The starting design is a nanobody against cystatin-B, a small inhibitor of cysteine proteases.

Target: MSDVICGGWSKTKKADEQTQKICENVKNQVEKEPQKNYAEFHAVEYRSQVVAGINYLIKVHVGGTNYLHLMVLHELPCNAGQEVVTGVQEHHHKDDPLVPF

Starting design: QVQLVETGGGLVQAGGSLRLSCAASGNTFGILETGWYRQAPGKQRELVAAILSDDNIGYADSVQGRFTISRDNAKNAVYLQMNSLTPEDTAVYFCNAFQMNWDPSYSLEYYWGQGTQVTVSS

The binder's CDR2 loop lies against the target's strands, with Leu52 on target Val50 and Ile54, and Asp54 and Asn56 supplying hydrogen bonds. CDR3 reaches from the target's helix across to its His74. Numbering runs sequentially along each chain, without an antibody scheme. All structures and outcomes here are computed predictions, not measurements.

## Positions 58 and 107

Is the G58W, S107F variant a tighter or a looser binder than the start? Far looser, the prediction says.

Binder Gly58 grazes target Cys6, Gly7 and Val50, while Ser107 has no lasting contact. The variant yields no reliable pose. Tryptophan may be too bulky here, but either swap could be responsible. The start remains our working design.

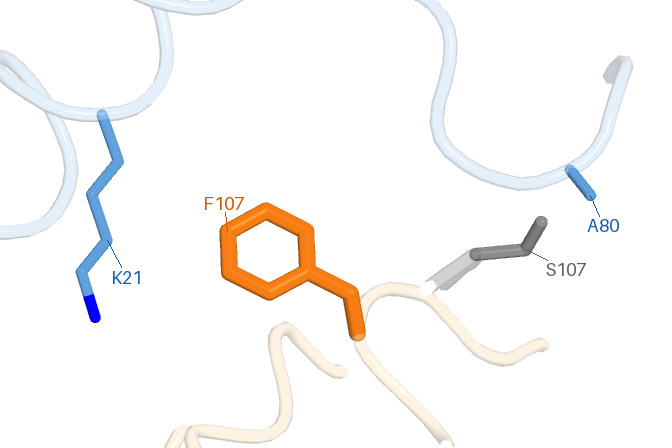
S107F overlaid on the earlier pose near target Lys21 and Ala80, with the old side chain gray, the new one orange and target residues blue. Dashes in these pictures mark polar contacts in a single prediction; the text follows the consensus of the predictions, so the two can differ.

## Positions 59 and 110

What do Y59I and Y110M do to affinity? They reduce predicted affinity sharply.

Binder Tyr59 only brushes target Cys6, but Tyr110 hydrogen-bonds to target His74. Methionine lacks tyrosine's hydroxyl, a plausible cost, though no dependable complex emerges to show it. Neither swap stays.

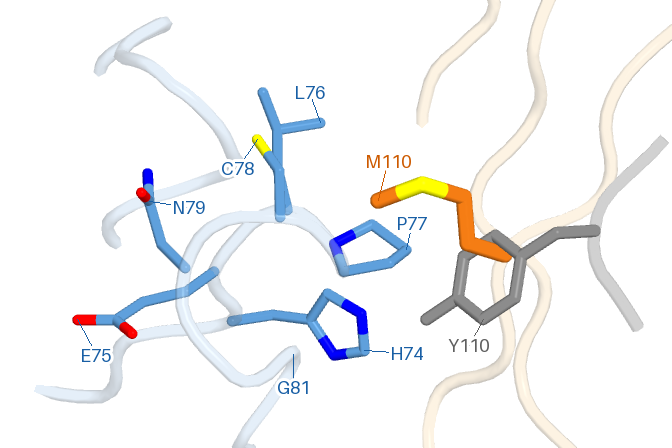
Y110M beside target His74, Glu75 and Leu76.

## Position 54

Would you estimate that D54V strengthens, weakens or preserves binding? It weakens it greatly, by the computed estimate.

Binder Asp54 forms a salt bridge with target Lys13 and hydrogen bonds with Tyr46 and Ser48. Valine's side chain can do neither, which probably explains why the variant cannot be placed with confidence. We keep aspartate.

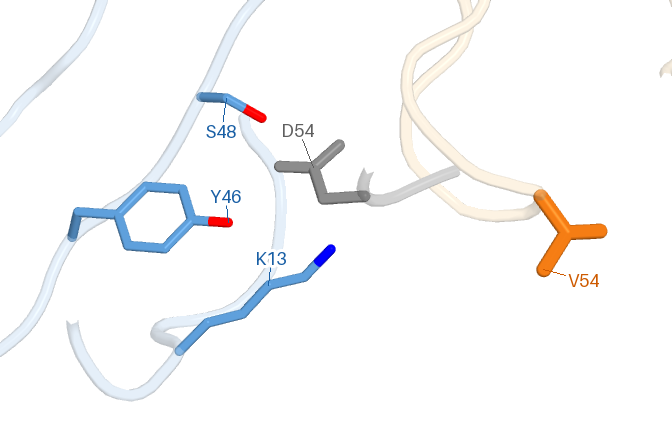
D54V overlaid on the earlier pose, with target Lys13, Tyr46 and Ser48.

## Positions 101 and 110

If the binder carried N101K and Y110D, would binding get stronger? No, it is predicted to weaken severely.

Binder Asn101 skims the target helix at Glu17, Gln18 and Lys21. Lysine adds charge there, while aspartate may be too short to replace Tyr110 against target His74. With no trustworthy pose, the cause stays open, and both swaps are dropped.

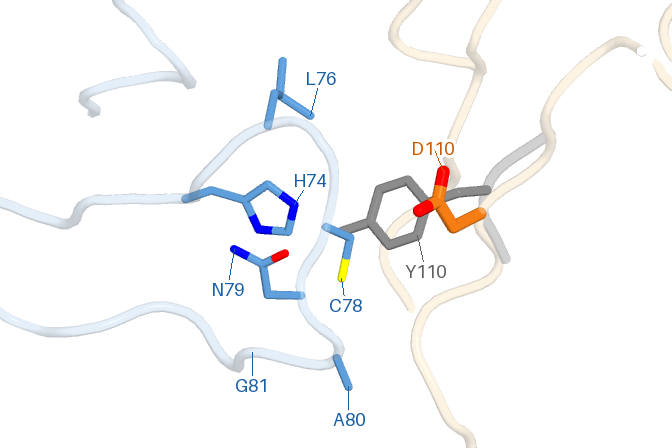
Y110D near target His74, Leu76 and Gly81.

## Positions 52 and 54

Does L52M with D54E make a tighter or a looser binder? Much looser, as modelled.

The variant has no convincing placement and is set aside. Glutamate keeps the charge, but its extra carbon may misalign the bonds to target Lys13, Tyr46 and Ser48. Equally, methionine may fit target Val50 and Ile54 less well than leucine.

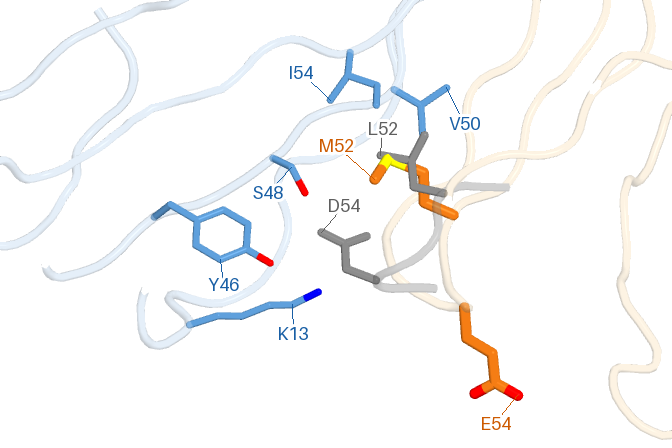
L52M and D54E among target Lys13, Tyr46, Ser48, Val50 and Ile54.

## Positions 59 and 108

A basic question: what do Y59G and L108V do to affinity? They reduce it, in the prediction.

Binder Gly59 gains a backbone hydrogen bond with target Cys6. However, Leu108 rested on target Gly81, and the shorter valine merely grazes target His74. That lost packing, or glycine's flexibility, may outweigh the new bond. The working design stands.

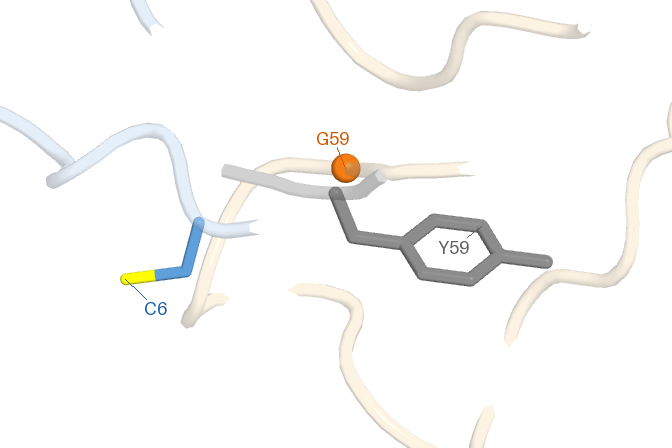
Y59G beside target Cys6.

## Position 33

What is your best estimate for E33D: stronger, weaker or unchanged binding? Weaker, by this computation.

Binder Glu33 lies against target Ile54. Aspartate, one carbon shorter, scarcely reaches target Gln18, Ile54 or Tyr56. Although binder Tyr106 picks up target Lys21, the lost reach seems to matter more. The swap is dropped.

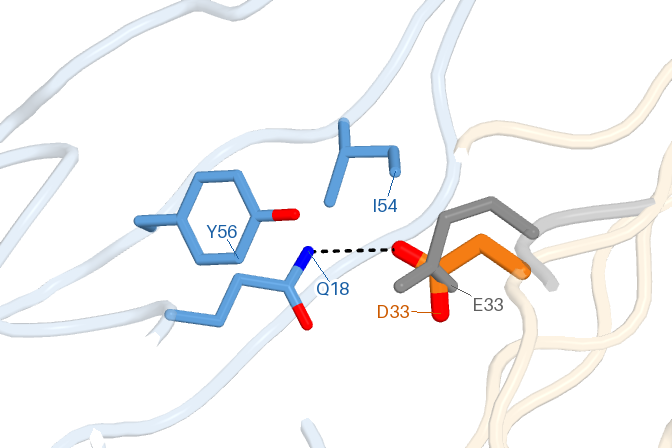
E33D with target Gln18, Ile54 and Tyr56.

## Position 58

Would G58M make binding stronger? No, predicted binding falls steeply.

Glycine has no side chain, so the binder can pass close to target Cys6, Gly7 and Val50. With methionine, no reliable pose is found. This lone swap suggests little room for bulk, which would also fit the tryptophan variant. Glycine stays.

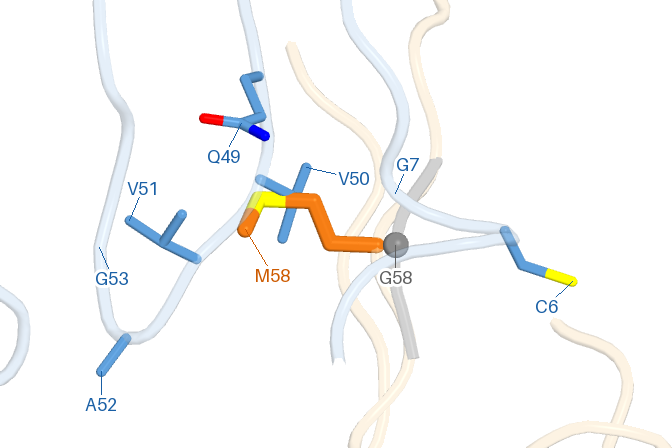
G58M overlaid on the earlier pose, near target Cys6, Gly7 and Val50.

## Positions 58 and 98

Is the G58I, F98M variant tighter or looser than the working design? It is predicted to be far looser.

Isoleucine could crowd the space around binder Gly58, while methionine replaces a ring resting on target His74. The placement is too uncertain to separate these effects, and neither swap is kept.

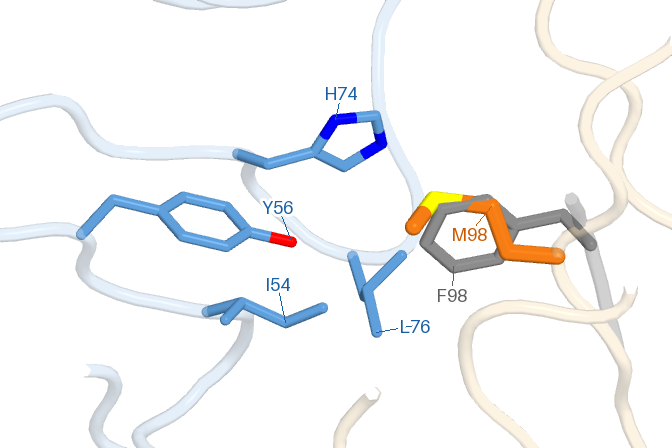
F98M overlaid on the earlier pose, with target Ile54, Tyr56, His74 and Leu76.

## Positions 102 and 110

What happens to affinity with W102F and Y110L? Computed affinity drops a long way.

Binder Trp102 leans on target Asn25, and phenylalanine offers less surface. Leucine cannot reproduce Tyr110's hydrogen bond to target His74. Again a variant lacking Tyr110 has no credible pose, although a second swap clouds each case. Both originals stay.

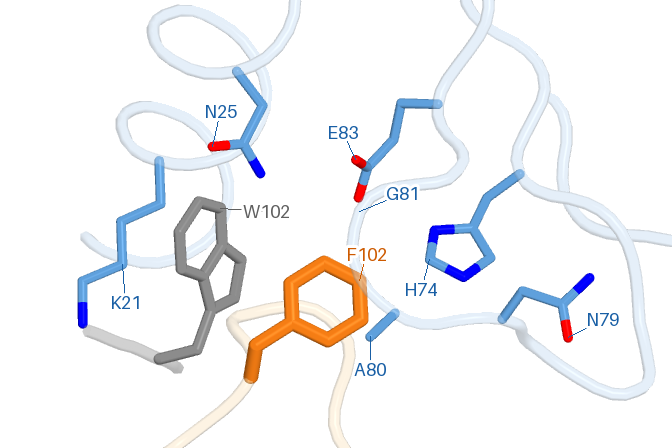
W102F near target Lys21, Asn25 and Glu83.

## Position 54 revisited

Do you expect D54F to strengthen, weaken or preserve binding? It weakens predicted binding drastically.

An uncharged ring cannot supply aspartate's polar bonds to target Lys13, Tyr46 and Ser48, and no dependable complex results. Greater hydrophobic bulk apparently offers no substitute, so Asp54 remains.

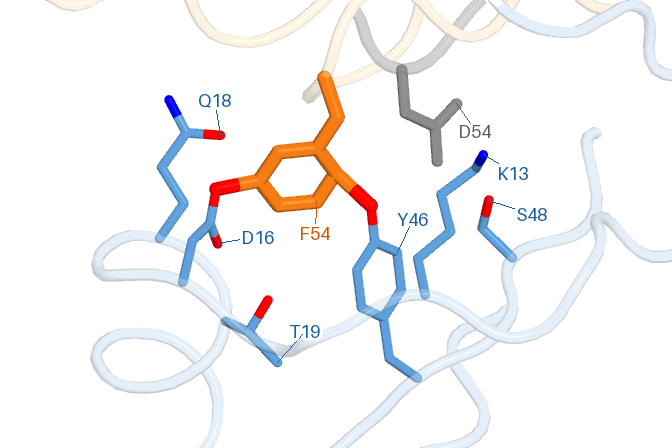
D54F among target Lys13, Gln18, Tyr46 and Ser48.

## Positions 33 and 100

If the binder carried E33M and M100Q, would binding get stronger? Yes, it is predicted to.

Binder Met33 keeps target Ile54 and adds Leu76, hydrophobic partners that plausibly suit it better than glutamate. Binder Gln100 meets target Lys21, where methionine met Gln18, Ile22 and His74. Elsewhere, binder Leu32 gains target Gln18, Ala50 leaves target Val50, and Tyr110 shifts its hydrogen bond from target His74 to the Glu75 backbone. Credit cannot be divided, and both swaps enter the working design.

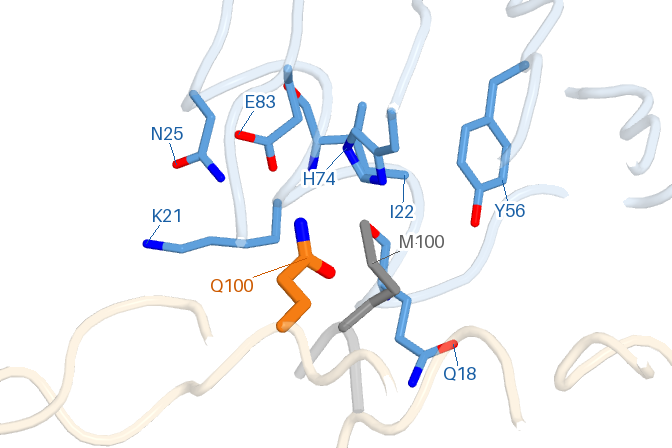
M100Q with target Gln18, Lys21, Ile22 and His74.

## Positions 54 and 58

Against this updated design, is the D54A, G58L variant tighter or looser? Far looser, by prediction.

Alanine removes the carboxylate facing target Lys13, and leucine adds bulk near target Ile5, Cys6, Gly7 and Val50. Either could explain the lack of a reliable pose. Neither is carried forward.

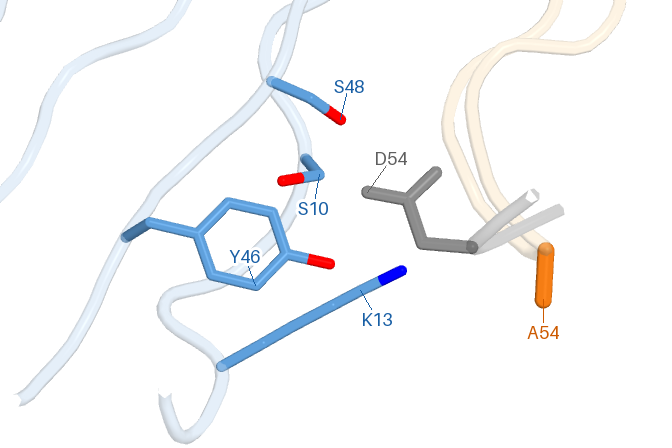
D54A overlaid on the earlier pose, with target Ser10, Lys13, Tyr46 and Ser48.

## Position 98

What does F98L do to affinity? It raises predicted affinity.

Binder Phe98 touches target His74 and Leu76, and leucine keeps only His74. Binder Tyr106 now settles on target Lys21 and Asn25 and hydrogen-bonds to Glu83, while Gln100 leaves target Lys21 and Tyr110 loses its bond to target Glu75. Perhaps the smaller side chain lets CDR3 reseat itself. Leu98 joins the working design.

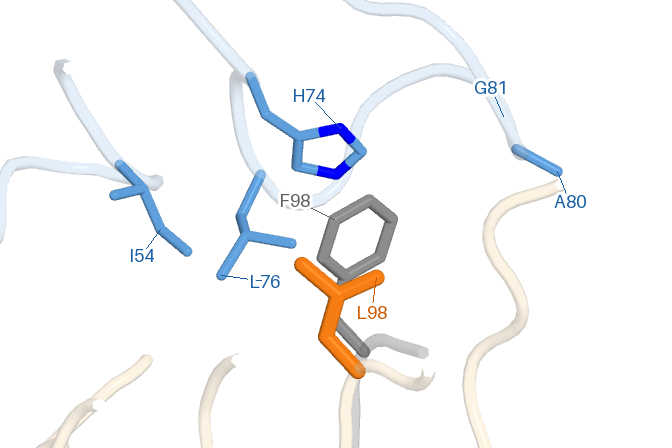
F98L beside target Ile54, His74 and Leu76.

## Positions 100 and 108

Would you estimate that Q100V with L108V strengthens, weakens or preserves binding? The pair weakens it, as computed.

Binder Gln100 lies against target Gln18 and hydrogen-bonds to its backbone, whereas valine only brushes target His74. Binder Val108 retains target His74 and Gly81 but loses Glu83. Binder Met33, Trp102 and Tyr106 also lose packing. The valines may simply be too short, and both are dropped.

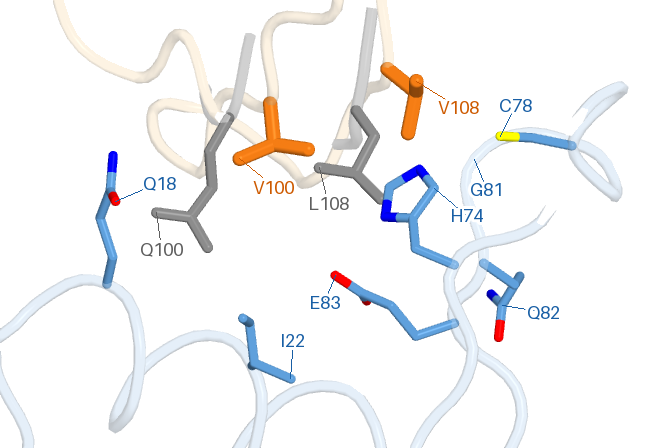
L108V and Q100V with target Gln18, His74, Gly81 and Glu83.

## Positions 32 and 57

With L32M and I57T, would binding get stronger? Yes, modelled binding improves.

Binder Leu32 rests on target Gln18, and the longer methionine also reaches Ile22 and Tyr56. Binder Thr57 skims target Gly7, Gly8 and Val50 as isoleucine did, and Trp102 loses target Gln18. The contacts point toward Met32, though no variant isolates it. Both swaps are kept.

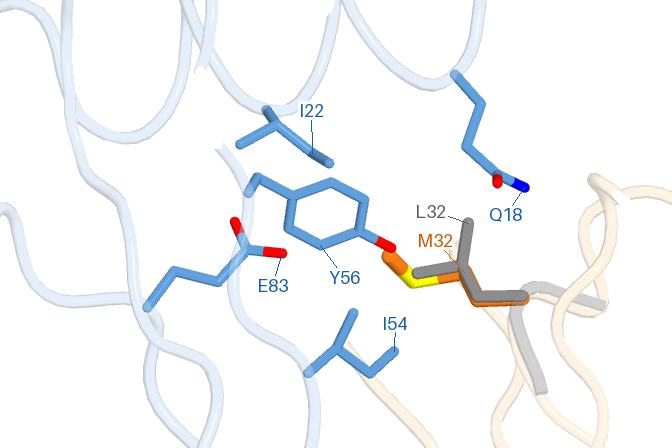
L32M with target Gln18, Ile22 and Tyr56.

## The design as a whole

The best design carries L32M, E33M, I57T, F98L and M100Q. It is predicted to bind far better than the start, with a confidently modelled interface.

Final design: QVQLVETGGGLVQAGGSLRLSCAASGNTFGIMMTGWYRQAPGKQRELVAAILSDDNTGYADSVQGRFTISRDNAKNAVYLQMNSLTPEDTAVYFCNALQQNWDPSYSLEYYWGQGTQVTVSS

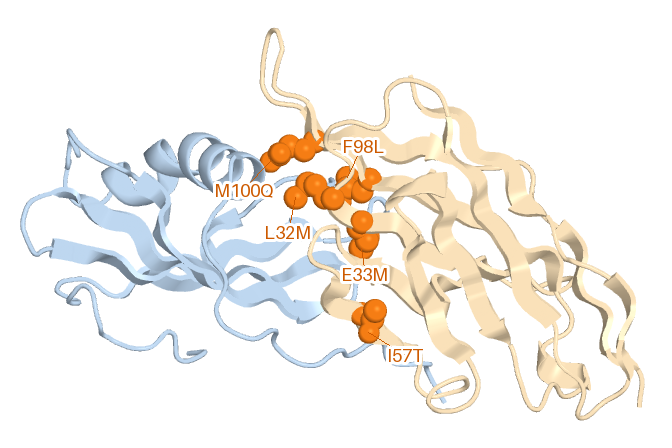
The final complex, with the target pale blue, the binder pale orange and side chains that differ from the start as orange spheres.

So what does this target want? In CDR2, the predictions favor a polar anchor, with Asp54 against target Lys13, Tyr46 and Ser48, supported by Asn56 bonding to target Gly8 and Ser48. Nearby they favor hydrophobic reach: Leu52 on target Val50 and Ile54, Met33 on target Ile54 and Leu76, and Met32 toward target Ile22 and Tyr56.

In CDR3, they favor Leu98, Leu108 and Tyr110 around target His74, with polar Gln100 and aromatic Trp102 and Tyr106 along the target's helix.

They argue against replacing binder Asp54, adding bulk at Gly58 or shortening position 33 to aspartate. Replacing Tyr110 or trimming Leu108 also looks unfavorable, though that evidence comes only from paired swaps.